# Questions at a Cysteine Loop: Single Substitutions in a Minibinder Against a DsbD N-Terminal Domain

What does a small protein find when it settles on this surface? Its most distinctive feature is a cysteine in an exposed loop, with a methionine before it and a phenylalanine after it. The loop belongs to the target, the N-terminal domain of the thiol:disulfide interchange protein DsbD from an Acidobacteriaceae bacterium. Proteins of the DsbD family pass reducing power across the bacterial inner membrane.

Target sequence: MLLYAVCLTCLPCWCLAQQNKLVVNPPDPITVKRGAAATQVLKVTVLPGFHVNSDKPKAEYVIPLRLTWSDGPVEVKSVVFPKPEEIKVGPDLLTVFTGSFEIRTDLKAADNAAAGSATLNGKLRYQACSNDMCFRPASIDIHVPVVIE

What is being changed? The starting point is a minibinder of 63 residues, altered one position at a time. Each substitution is made on the best design so far and kept only if it is predicted to do better.

Starting design: MYKFEVDAKDVDHDLAIEKAKEIGGILRPEKINDDDYLVVLYAKSEEDLKKLLKELGVKYVKQ

The predicted pose of the binder on its target:
């Protein structure tokens, strides 16, 4: 009568070491007429217990939150971040985002833009920190479906 | 606290977080440029800092 000895191989948790501390909701599709403007809204959530550096940190040695859009079907006119929180870590005053927030991108379709379906591609680079530990800087690819009419 | 700076290219950042947690240390990187940063480690004693650096494979040189 054998064997209640279970040979448990402990699975390596390599994927957990790379767990994101910031989540971006899938972007809603945008419909825009040629010559018109639209606003893309990116919904971002920082996991509890973490913060990310703001887009305009006070000190040059801080790695900022950065949203970069590739050339695409529409012109990017501006990228607007919310007002950051200020926190004090030792002698340093940091500007950060926590919880859920929105990044707004103002777009314009050229008068001569090609009608049809396309994708606006971006990259969100961030550095997440807990109270004592700042993690390796990371990026999330952003794909926005766009319909130009 | 005792401070040690090492180029991020010369240390495993994820391992450094794990080992610093074990000794109650702190890890706060400092940007050099858009692509490069320093891993800055803090420990409560020089002994803890030496142990941390040994586990990370980083040569301790008093700074």
């Amino acid at each position: 009568m054998l064997l209640y000895a279970v040979c448990l191989t402990c699975l390596p948790c390599w994927c957990l070491a790379q767990q994101n501390k910031l989540v971006v909701n899938p972007p809603d599709p945008i419909t825009v007429k040629r010559g018109a403007a639209a606003t893309q809204v990116l919904k971002v959530t920082v996991l509890p217990g973490f913060h990310v550096n703001s887009d305009k940190p006070k000190a040059e040695y801080v790695i900022p939150l950065r949203l970069t859009w590739s050339d695409g079907p529409v012109e990017v006119k501006s990228v607007v971040f919310p007002k950051p929180e200020e926190i004090k870590v030792g002698p340093d005053l940091l500007t950060v985002f926590t919880g859920s927030f929105e990044i707004r991108t103002d777009l314009k379709a050229a008068d001569n833009a090609a009608a049809g379906s396309a994708t606006l591609n971006g990259k969100l680079r961030y550095q997440a920190c807990s109270n004592d530990m700042c993690f390796r800087p990371a990026s999330i690819d952003i794909h926005v479906p766009v319909v130009i009419e | 606290m005792y401070k040690f700076e090492v180029d991020a290219k010369d240390v495993d950042h994820d391992l450094a977080i794990e080992k610093a947690k074990e000794i109650g240390g702190i890890l706060r990187p400092e940007k050099i440029n858009d692509d490069d940063y320093l891993v800055v480690l803090y420990a409560k004693s020089e002994e803890d800092l030496k142990k941390l650096l040994k586990e990370l494979g980083v040569k301790y040189v008093k700074q």

Where do the two proteins meet? The cysteine is the target's Cys134, and its neighbours are Met133 and Phe135. The binder's helix 1 lies over this stretch and reaches Arg136. Its strand 2 runs alongside, with Leu27 sharing backbone hydrogen bonds with the target's Asp132 and Cys134, and Lys31 doing the same with Tyr61. Further along, the binder's Asp34 forms a salt bridge with Arg66, and its Tyr37 covers Ile63 and Pro137.

How firm is all this? Structures and outcomes alike are computed, not measured, and whether any of these designs really binds is unknown.

## Round 1: I17V

What happens when Ile17 in the binder's helix 1 becomes valine? The isoleucine rests against the target's Met133 and Phe135, two large nonpolar side chains. Valine is also nonpolar and branched, but slightly smaller.

The substitution is predicted to improve binding, so Val17 is carried forward. It still rests against both Met133 and Phe135. The contacts alone do not explain the gain; perhaps the slightly smaller side chain fits this spot more comfortably.

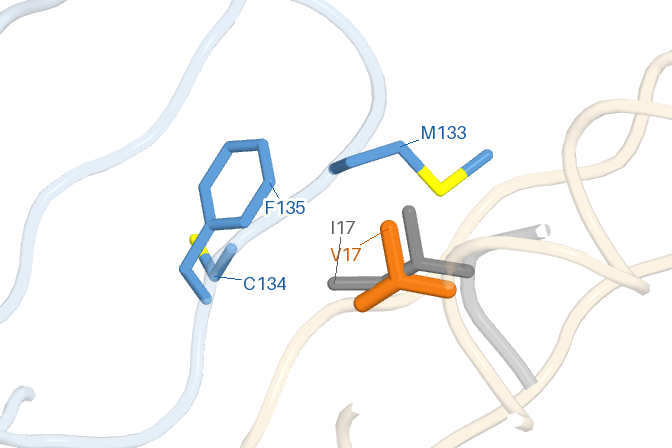
Close-up of I17V, with the old side chain in gray, the new one in orange and the target's Met133, Cys134 and Phe135 in blue. The close-ups each come from a single predicted structure, whose polar contacts are dashed; the description keeps to bonds found in a majority of the models.

## Round 2: H13Y

Can a larger aromatic ring take the place of His13, one helical turn before Val17? In the best design so far, the histidine side chain hydrogen-bonds to the backbone of the target's Cys134 and Arg136, and it also lies against Phe135 and Arg136. Tyrosine offers a ring and a polar hydroxyl group.

The modelled interface deteriorates drastically, and His13 stays. The prediction no longer settles on a dependable placement for the binder, so there are no new contacts to interpret. One plausible reason is bulk: tyrosine is larger than histidine and may not fit here.

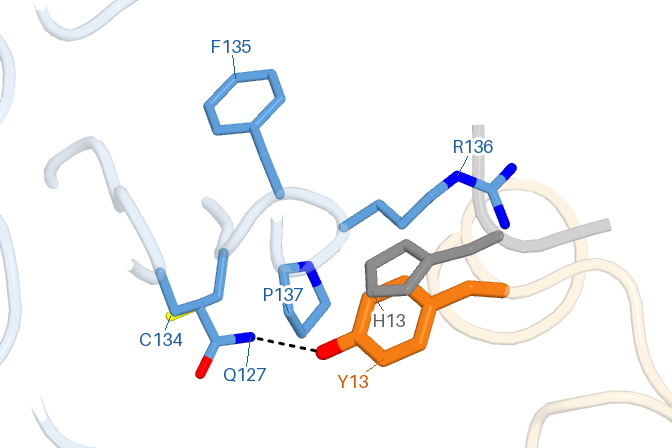
Close-up of H13Y, with the target's Gln127, Cys134, Phe135, Arg136 and Pro137.

## Round 3: D48E

Does a change away from the interface matter? Asp48 sits in the binder's helix 2 and has no steady contact with the target. Glutamate keeps the negative charge on a slightly longer side chain.

Predicted binding is essentially unchanged, and the best design so far keeps Asp48. Glu48 has no steady target contact either. With the charge preserved and nothing nearby to meet, a flat result is what one would expect.

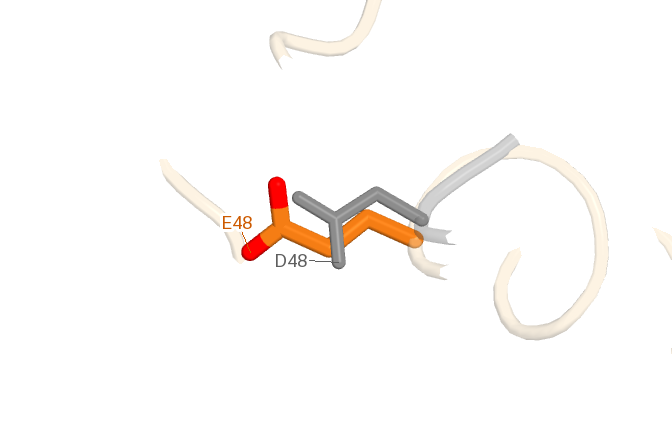
Close-up of D48E, where no target residue is close enough to be drawn.

## Round 4: A20V

Is there room for a larger side chain at Ala20? This helix 1 residue lies against the target's Met133. Valine would offer more nonpolar surface to the same methionine.

The substitution is predicted to impair binding, so Ala20 remains. Val20 still meets Met133, but the neighbouring Lys21 of the binder loses its own contact with that residue. The extra size probably crowds this part of the helix, so that one contact is kept at the expense of another.

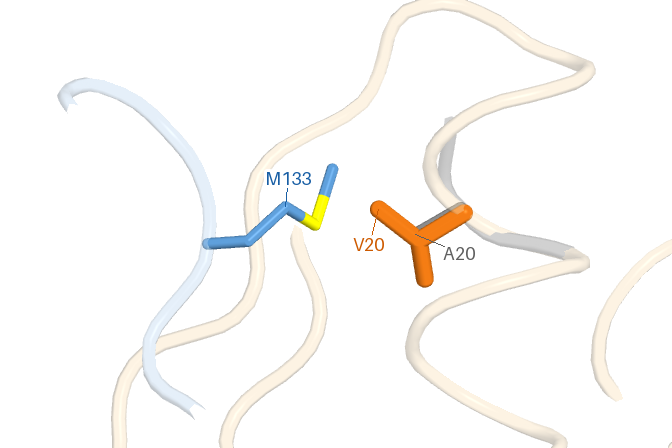
Close-up of A20V, with the target's Met133.

## Round 5: L27A

How much does the side chain of Leu27 matter, when its listed contacts are made by the backbone? It sits in strand 2 and shares backbone hydrogen bonds with the target's Asp132 and Cys134. Alanine removes most of the side chain while leaving the backbone able to form such bonds.

The modelled interface deteriorates severely, and Leu27 is retained. Ala27 has only a light touch on Cys134, and the backbone pairing is gone. Elsewhere, the binder's His13 loses its contact with Phe135 and its hydrogen bond to the backbone of Arg136, while Ala20 leaves Met133. Lys21 gains a salt bridge with Asp132, which does not make up the loss. Alanine is probably too small to hold the strand in place.

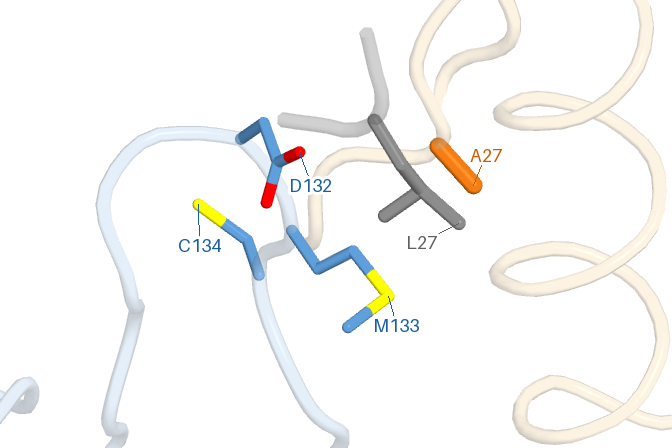
Close-up of L27A, with the target's Asp132, Met133 and Cys134.

## Round 6: E30R

What if the charge at position 30 is reversed? Glu30, in strand 2, lies against the target's Tyr61, whose neighbour in the sequence is the acidic Glu60. Arginine is longer and positively charged.

The substitution is predicted to improve binding, and Arg30 joins the best design so far. The contacts do not show why: Arg30 touches Tyr61 only lightly, and the binder's Lys31 loses its contact with Ile63. Charge offers a possible explanation, since a positive side chain should be more welcome than a negative one near Glu60, though no salt bridge between them appears.

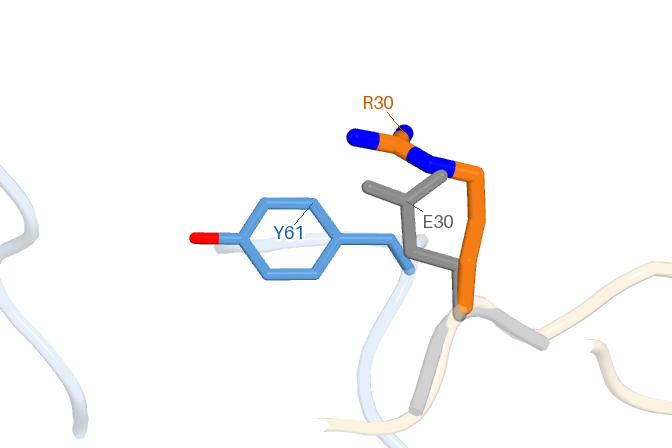
Close-up of E30R, with the target's Tyr61.

## Round 7: V17A

Position 17 has already gone from isoleucine to valine; can it shrink further? Val17 rests against the target's Met133 and Phe135. Alanine stays nonpolar but is smaller still.

The modelled interface becomes far worse, so Val17 stays. Ala17 still reaches Met133 but not Phe135. His13 loses its hydrogen bond to the backbone of Arg136, and Ala20 and Lys21 both leave Met133. New polar contacts do appear: Asp14 with the backbone of Arg136, Lys21 with Asp132, and Arg28 with Asp92. They do not rescue the prediction. Alanine is probably too small to fill the space beside Phe135.

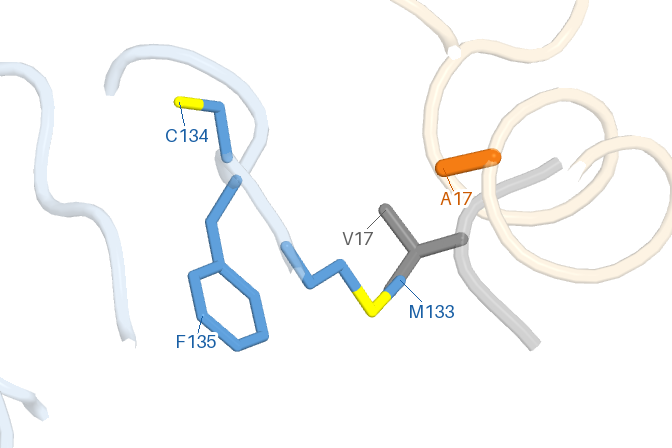
Close-up of V17A, with the target's Met133, Cys134 and Phe135.

## Round 8: P29T

Does strand 2 do better with a polar residue at position 29? Pro29 lies against the target's Ile63, Gln127 and Cys134. Threonine gives up the proline ring and brings a hydroxyl group.

The substitution is predicted to improve binding, and Thr29 is carried forward. It exchanges the proline's contacts for a hydrogen bond to Gln127, while the binder's Lys31 regains its place against Ile63. A polar side chain facing the polar Gln127 is a likely source of the gain.

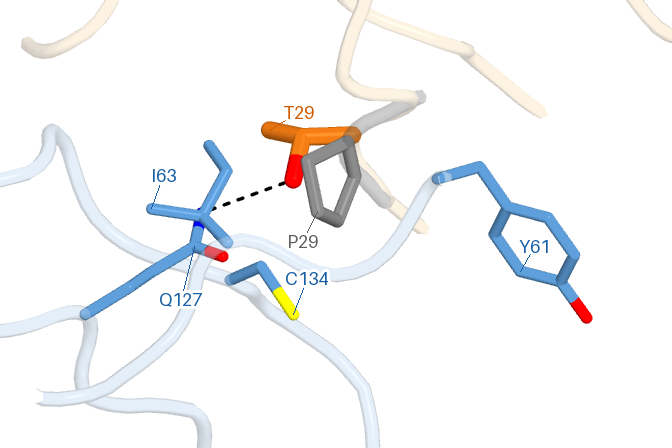
Close-up of P29T, with the target's Tyr61, Ile63, Gln127 and Cys134.

## Round 9: R28P

Can proline stand in for Arg28, the residue just before Thr29? The arginine side chain hydrogen-bonds to the backbone of the target's Asn131. Proline is compact, nonpolar and rigid.

The modelled interface deteriorates sharply, and Arg28 is kept. Pro28 lies against Cys134 instead. The binder's Ile26 takes up backbone hydrogen bonds with Asp132 and Cys134 and moves onto Met133, while Leu27 loses its backbone bond with Asp132. Ala20 and Lys21 also lose Met133. Proline cannot replace arginine's polar side chain, and that is probably part of the cost.

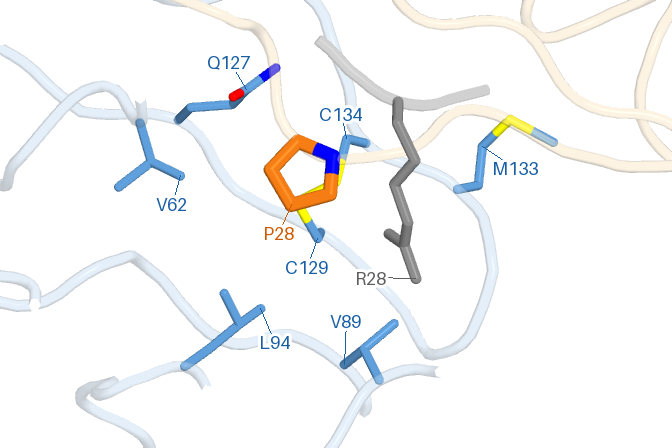
Close-up of R28P, with the target's Val62, Val89, Leu94, Gln127, Cys129, Met133 and Cys134.

## Round 10: Y37D

What does the aromatic ring at Tyr37 contribute? This strand 3 residue covers the target's Ile63 and Pro137, both nonpolar. Aspartate is small and negatively charged.

The substitution is predicted to impair binding, so Tyr37 stays. Asp37 is left with a slight touch on Ile63, and the binder's Asp34 loses its backbone hydrogen bond to Arg125. A small, charged side chain is probably a poor partner for this nonpolar patch.

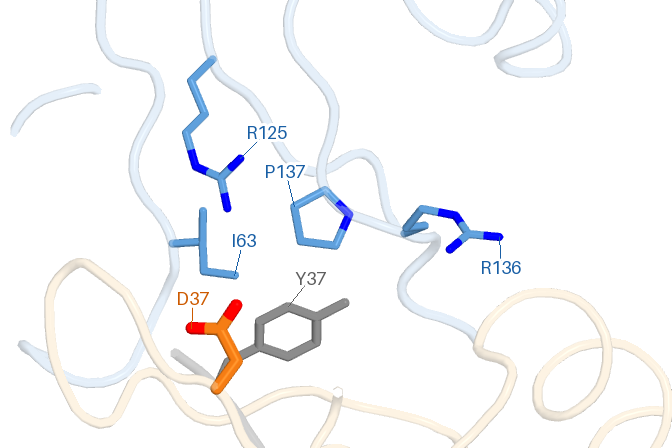
Close-up of Y37D, with the target's Ile63, Arg125, Arg136 and Pro137.

## Round 11: R28K

Must position 28 be arginine, or will another positive residue serve? Arg28 hydrogen-bonds through its side chain to the backbone of the target's Asn131. Lysine keeps the charge but has a simpler end group.

The prediction barely moves, and the best design so far keeps Arg28. Lys28 makes the same hydrogen bond to the backbone of Asn131. Both are long, polar and positively charged, which probably explains why they are interchangeable here.

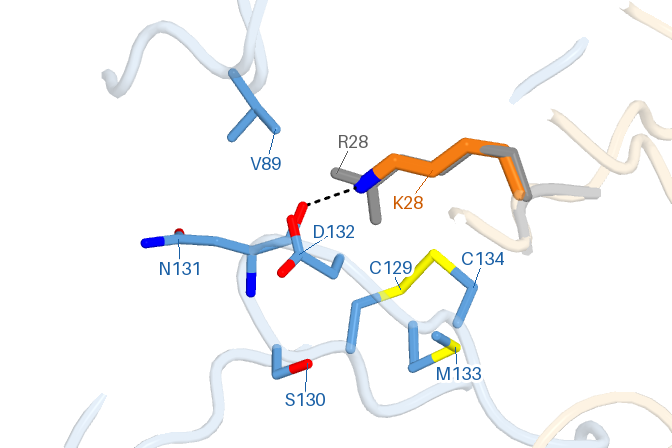
Close-up of R28K, with the target's Val89, Cys129, Ser130, Asn131, Asp132, Met133 and Cys134.

## Round 12: I26R

Is a positive charge useful next to the target's Asp132? Ile26, at the start of the binder's contact strand, lies against that acidic residue. Arginine could meet its charge directly.

Predicted binding holds level, and Ile26 remains. Arg26 still lies against Asp132 and adds a salt bridge with it. The chemistry looks favourable, yet the contacts do not explain why the new bond brings no predicted gain.

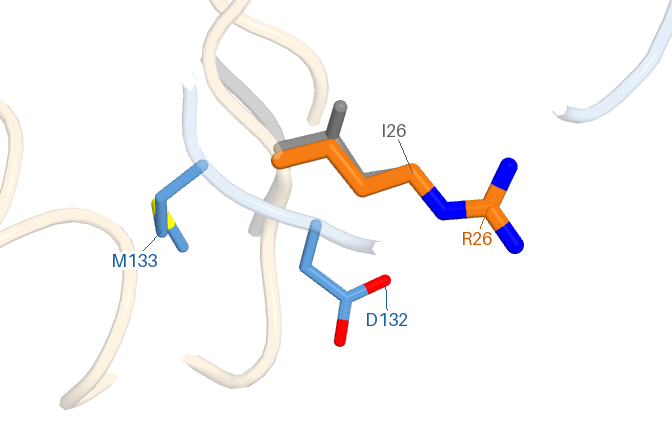
Close-up of I26R, with the target's Asp132 and Met133.

## Round 13: L27Y

If alanine is too little at position 27, is a large aromatic residue any better? Leu27 still shares backbone hydrogen bonds with the target's Asp132 and Cys134. Tyrosine adds a ring and a hydroxyl group.

The modelled interface deteriorates severely, and Leu27 stays. No trustworthy placement of the binder emerges, so its new contacts cannot be read. Tyrosine may simply be too bulky for a spot where alanine appears too small.

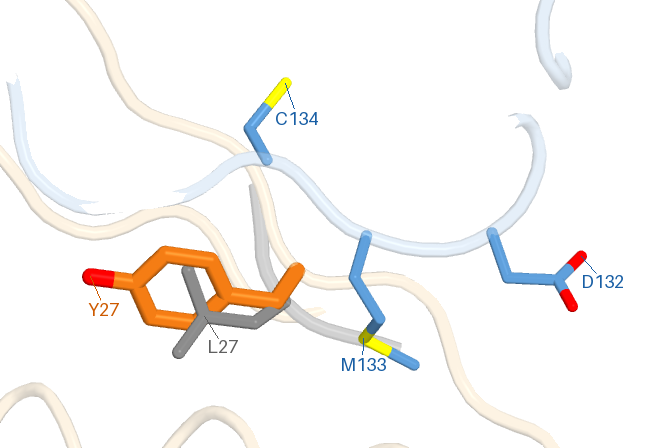
Close-up of L27Y, with the target's Asp132, Met133 and Cys134.

## Round 14: K21L

Does Lys21 need its charge? In helix 1, it lies against the target's Met133. Leucine replaces a long charged side chain with a nonpolar one.

The outcome is a near tie, and Lys21 is retained. Leu21 keeps the contact with Met133, while the binder's Asp14 and Val17 both gain contact with the target's Ala17. Either side chain can lie along the methionine, so the charge seems to matter little here.

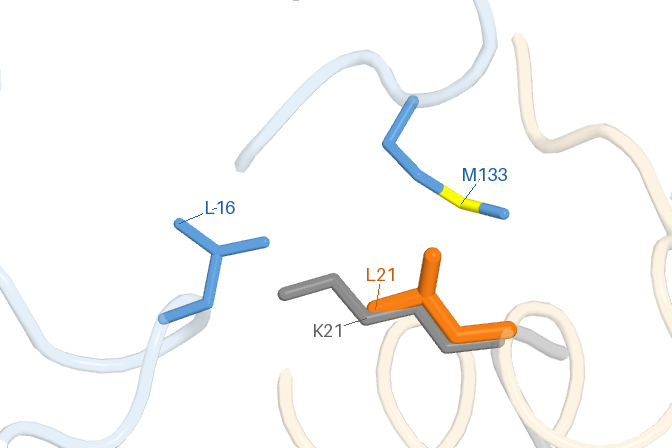
Close-up of K21L, with the target's Leu16 and Met133.

## Round 15: H13V

Tyrosine fails at position 13 in the predictions; what about something smaller than histidine? His13 hydrogen-bonds to the backbone of the target's Cys134 and Arg136 and lies against Phe135 and Arg136. Valine can form no side-chain hydrogen bonds.

Predicted binding is about the same, and His13 keeps its place. Val13 touches only Arg136. The lost contacts would suggest a penalty, and nothing in the model explains its absence. Perhaps avoiding bulk matters more here than keeping those hydrogen bonds.

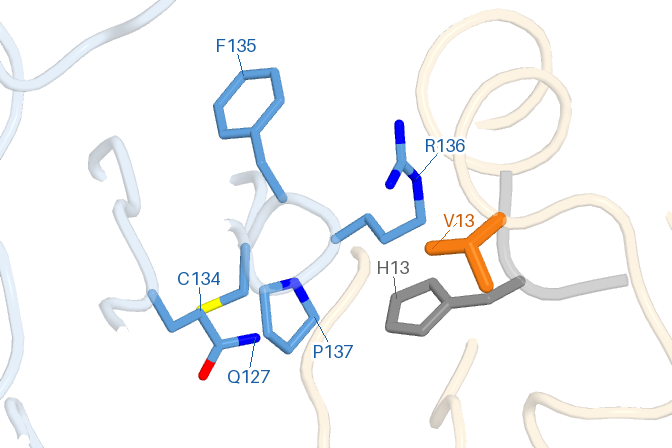
Close-up of H13V, with the target's Gln127, Cys134, Phe135, Arg136 and Pro137.

## Round 16: G25I

Can the loop before strand 2 reach further onto the target? Gly25 has only slight contact with the target's Asp132 and Met133. Isoleucine adds a sizeable nonpolar side chain.

There is no meaningful change in the prediction, and Gly25 stays. Ile25 grazes Met133 and no longer touches Asp132. The added side chain finds little to meet, which probably accounts for the flat result.

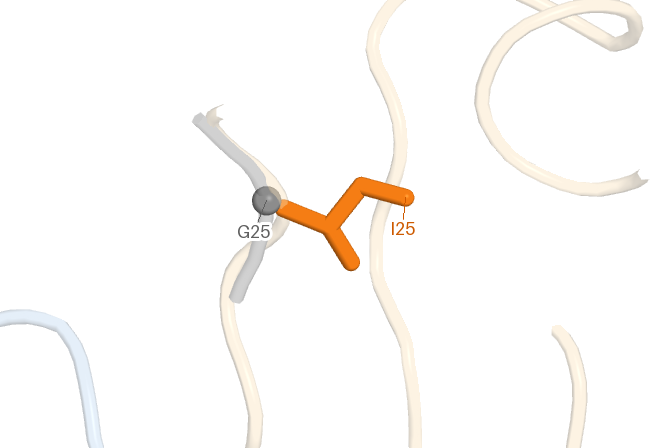
Close-up of G25I, where no target residue is close enough to be drawn.

## Round 17: L27R

Could a long, charged residue work at position 27, next to the target's acidic Asp132? Leu27 holds its backbone hydrogen bonds with Asp132 and Cys134. Arginine brings both reach and a positive charge.

The substitution is predicted to impair binding badly, so Leu27 remains. Arg27 only brushes Asp132 and Cys134, with no salt bridge. The binder's Ile26 gains Met133 and a backbone hydrogen bond with Cys134, but His13 loses the backbone of Arg136, Ala20 loses Met133 and Arg28 loses the backbone of Asn131. Arginine is probably too large and too polar to replace leucine.

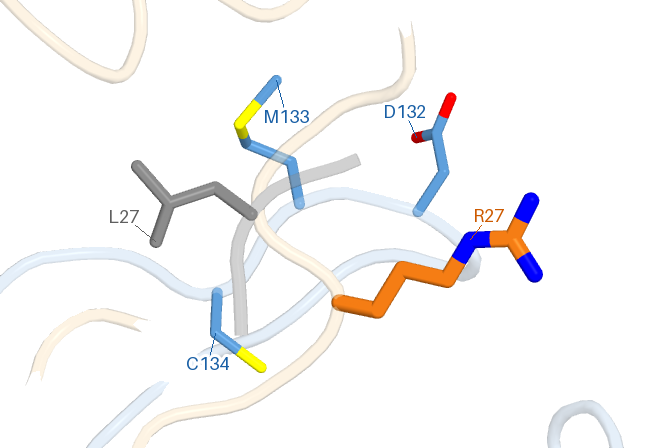
Close-up of L27R, with the target's Asp132, Met133 and Cys134.

## Round 18: K31M

Is the charge on Lys31 needed? This strand 2 residue shares backbone hydrogen bonds with the target's Tyr61 and lies along Tyr61, Val62 and Ile63. Methionine is similarly long but uncharged.

The substitution is predicted to make little difference, and Lys31 stays. Met31 keeps all of these contacts and adds Pro64. Similar length probably lets either side chain cover the same surface.

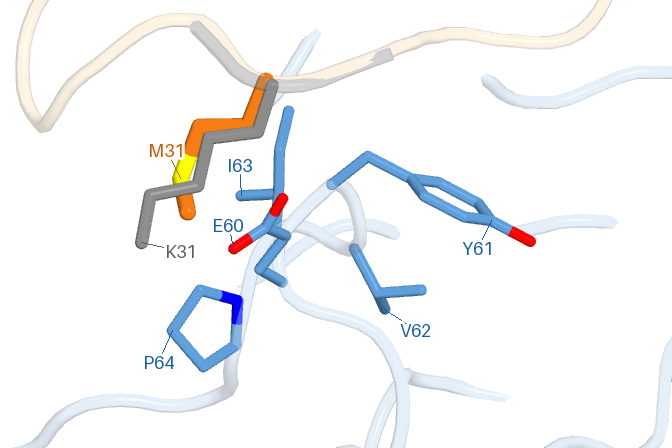
Close-up of K31M, with the target's Glu60, Tyr61, Val62, Ile63 and Pro64.

## Round 19: D34E

Would a longer acid at position 34 reach the target's basic residues better? Asp34, in a loop, forms a backbone hydrogen bond to Arg125, but in the best design so far it no longer has the salt bridge with Arg66 seen at the start. Glutamate has the same charge and more reach.

Predicted binding stays where it is, and Asp34 is kept. Glu34 preserves the backbone bond to Arg125 and restores the salt bridge with Arg66. Opposite charges suit each other, but why the restored bridge adds nothing is not evident from the contacts.

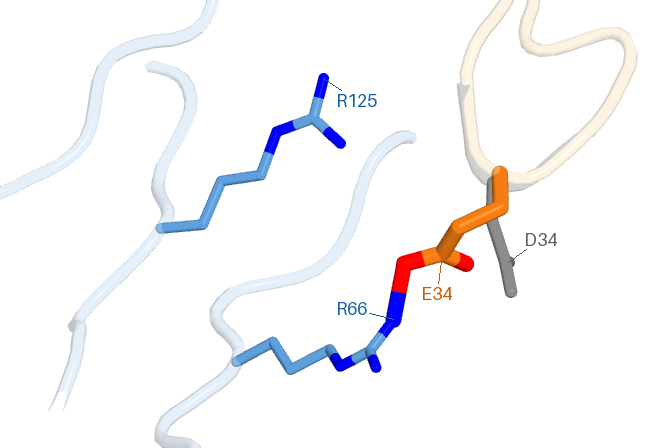
Close-up of D34E, with the target's Arg66 and Arg125.

## Where does the design end up?

The overall best design combines I17V, E30R and P29T. Each is predicted to improve binding when it is added, and together they put the final design far ahead of the starting one in the predictions.

Final design: MYKFEVDAKDVDHDLAVEKAKEIGGILRTRKINDDDYLVVLYAKSEEDLKKLLKELGVKYVKQ

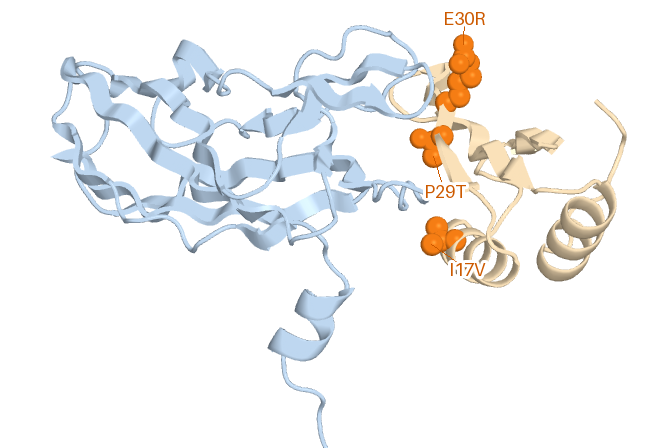
The whole final complex, with the target in pale blue, the binder in pale orange and the side chains that differ from the start as orange spheres.

## What does this target want from a binder?

Which positions carry the interface? The predictions point most strongly to Leu27. Alanine, tyrosine and arginine all fail badly there, so they favor a mid-sized nonpolar side chain that leaves the strand's backbone paired with the target's Asp132 and Cys134.

What suits Met133 and Phe135? At position 17, the predictions favor valine over isoleucine and strongly disfavor alanine. At position 20, alanine is preferred to valine. At position 21, lysine and leucine do equally well, so length along Met133 may matter more than charge.

What belongs along strand 2? A long, positive residue at position 28, either arginine or lysine, keeps the hydrogen bond to the backbone of Asn131, whereas proline is strongly disfavored. At position 29, threonine is favored over proline, probably because it can bond with Gln127. At position 30, arginine is favored over glutamate, perhaps because of nearby Glu60. At position 31, lysine and methionine both cover the stretch from Tyr61 to Ile63.

What about the far edge? Tyr37 is favored over aspartate against the nonpolar Ile63 and Pro137. At position 34, either acid is tolerated near Arg66 and Arg125.

What should be avoided? The predictions warn against tyrosine at position 13, although histidine and valine score alike there. They also caution against counting on an extra contact to help: new salt bridges at positions 26 and 34 bring no predicted gain, and neither does a larger side chain at position 25. For this target, the predictions favor well-sized nonpolar side chains at the cysteine loop and an undisturbed strand beside it, with polar or positive groups where the target offers a matching partner.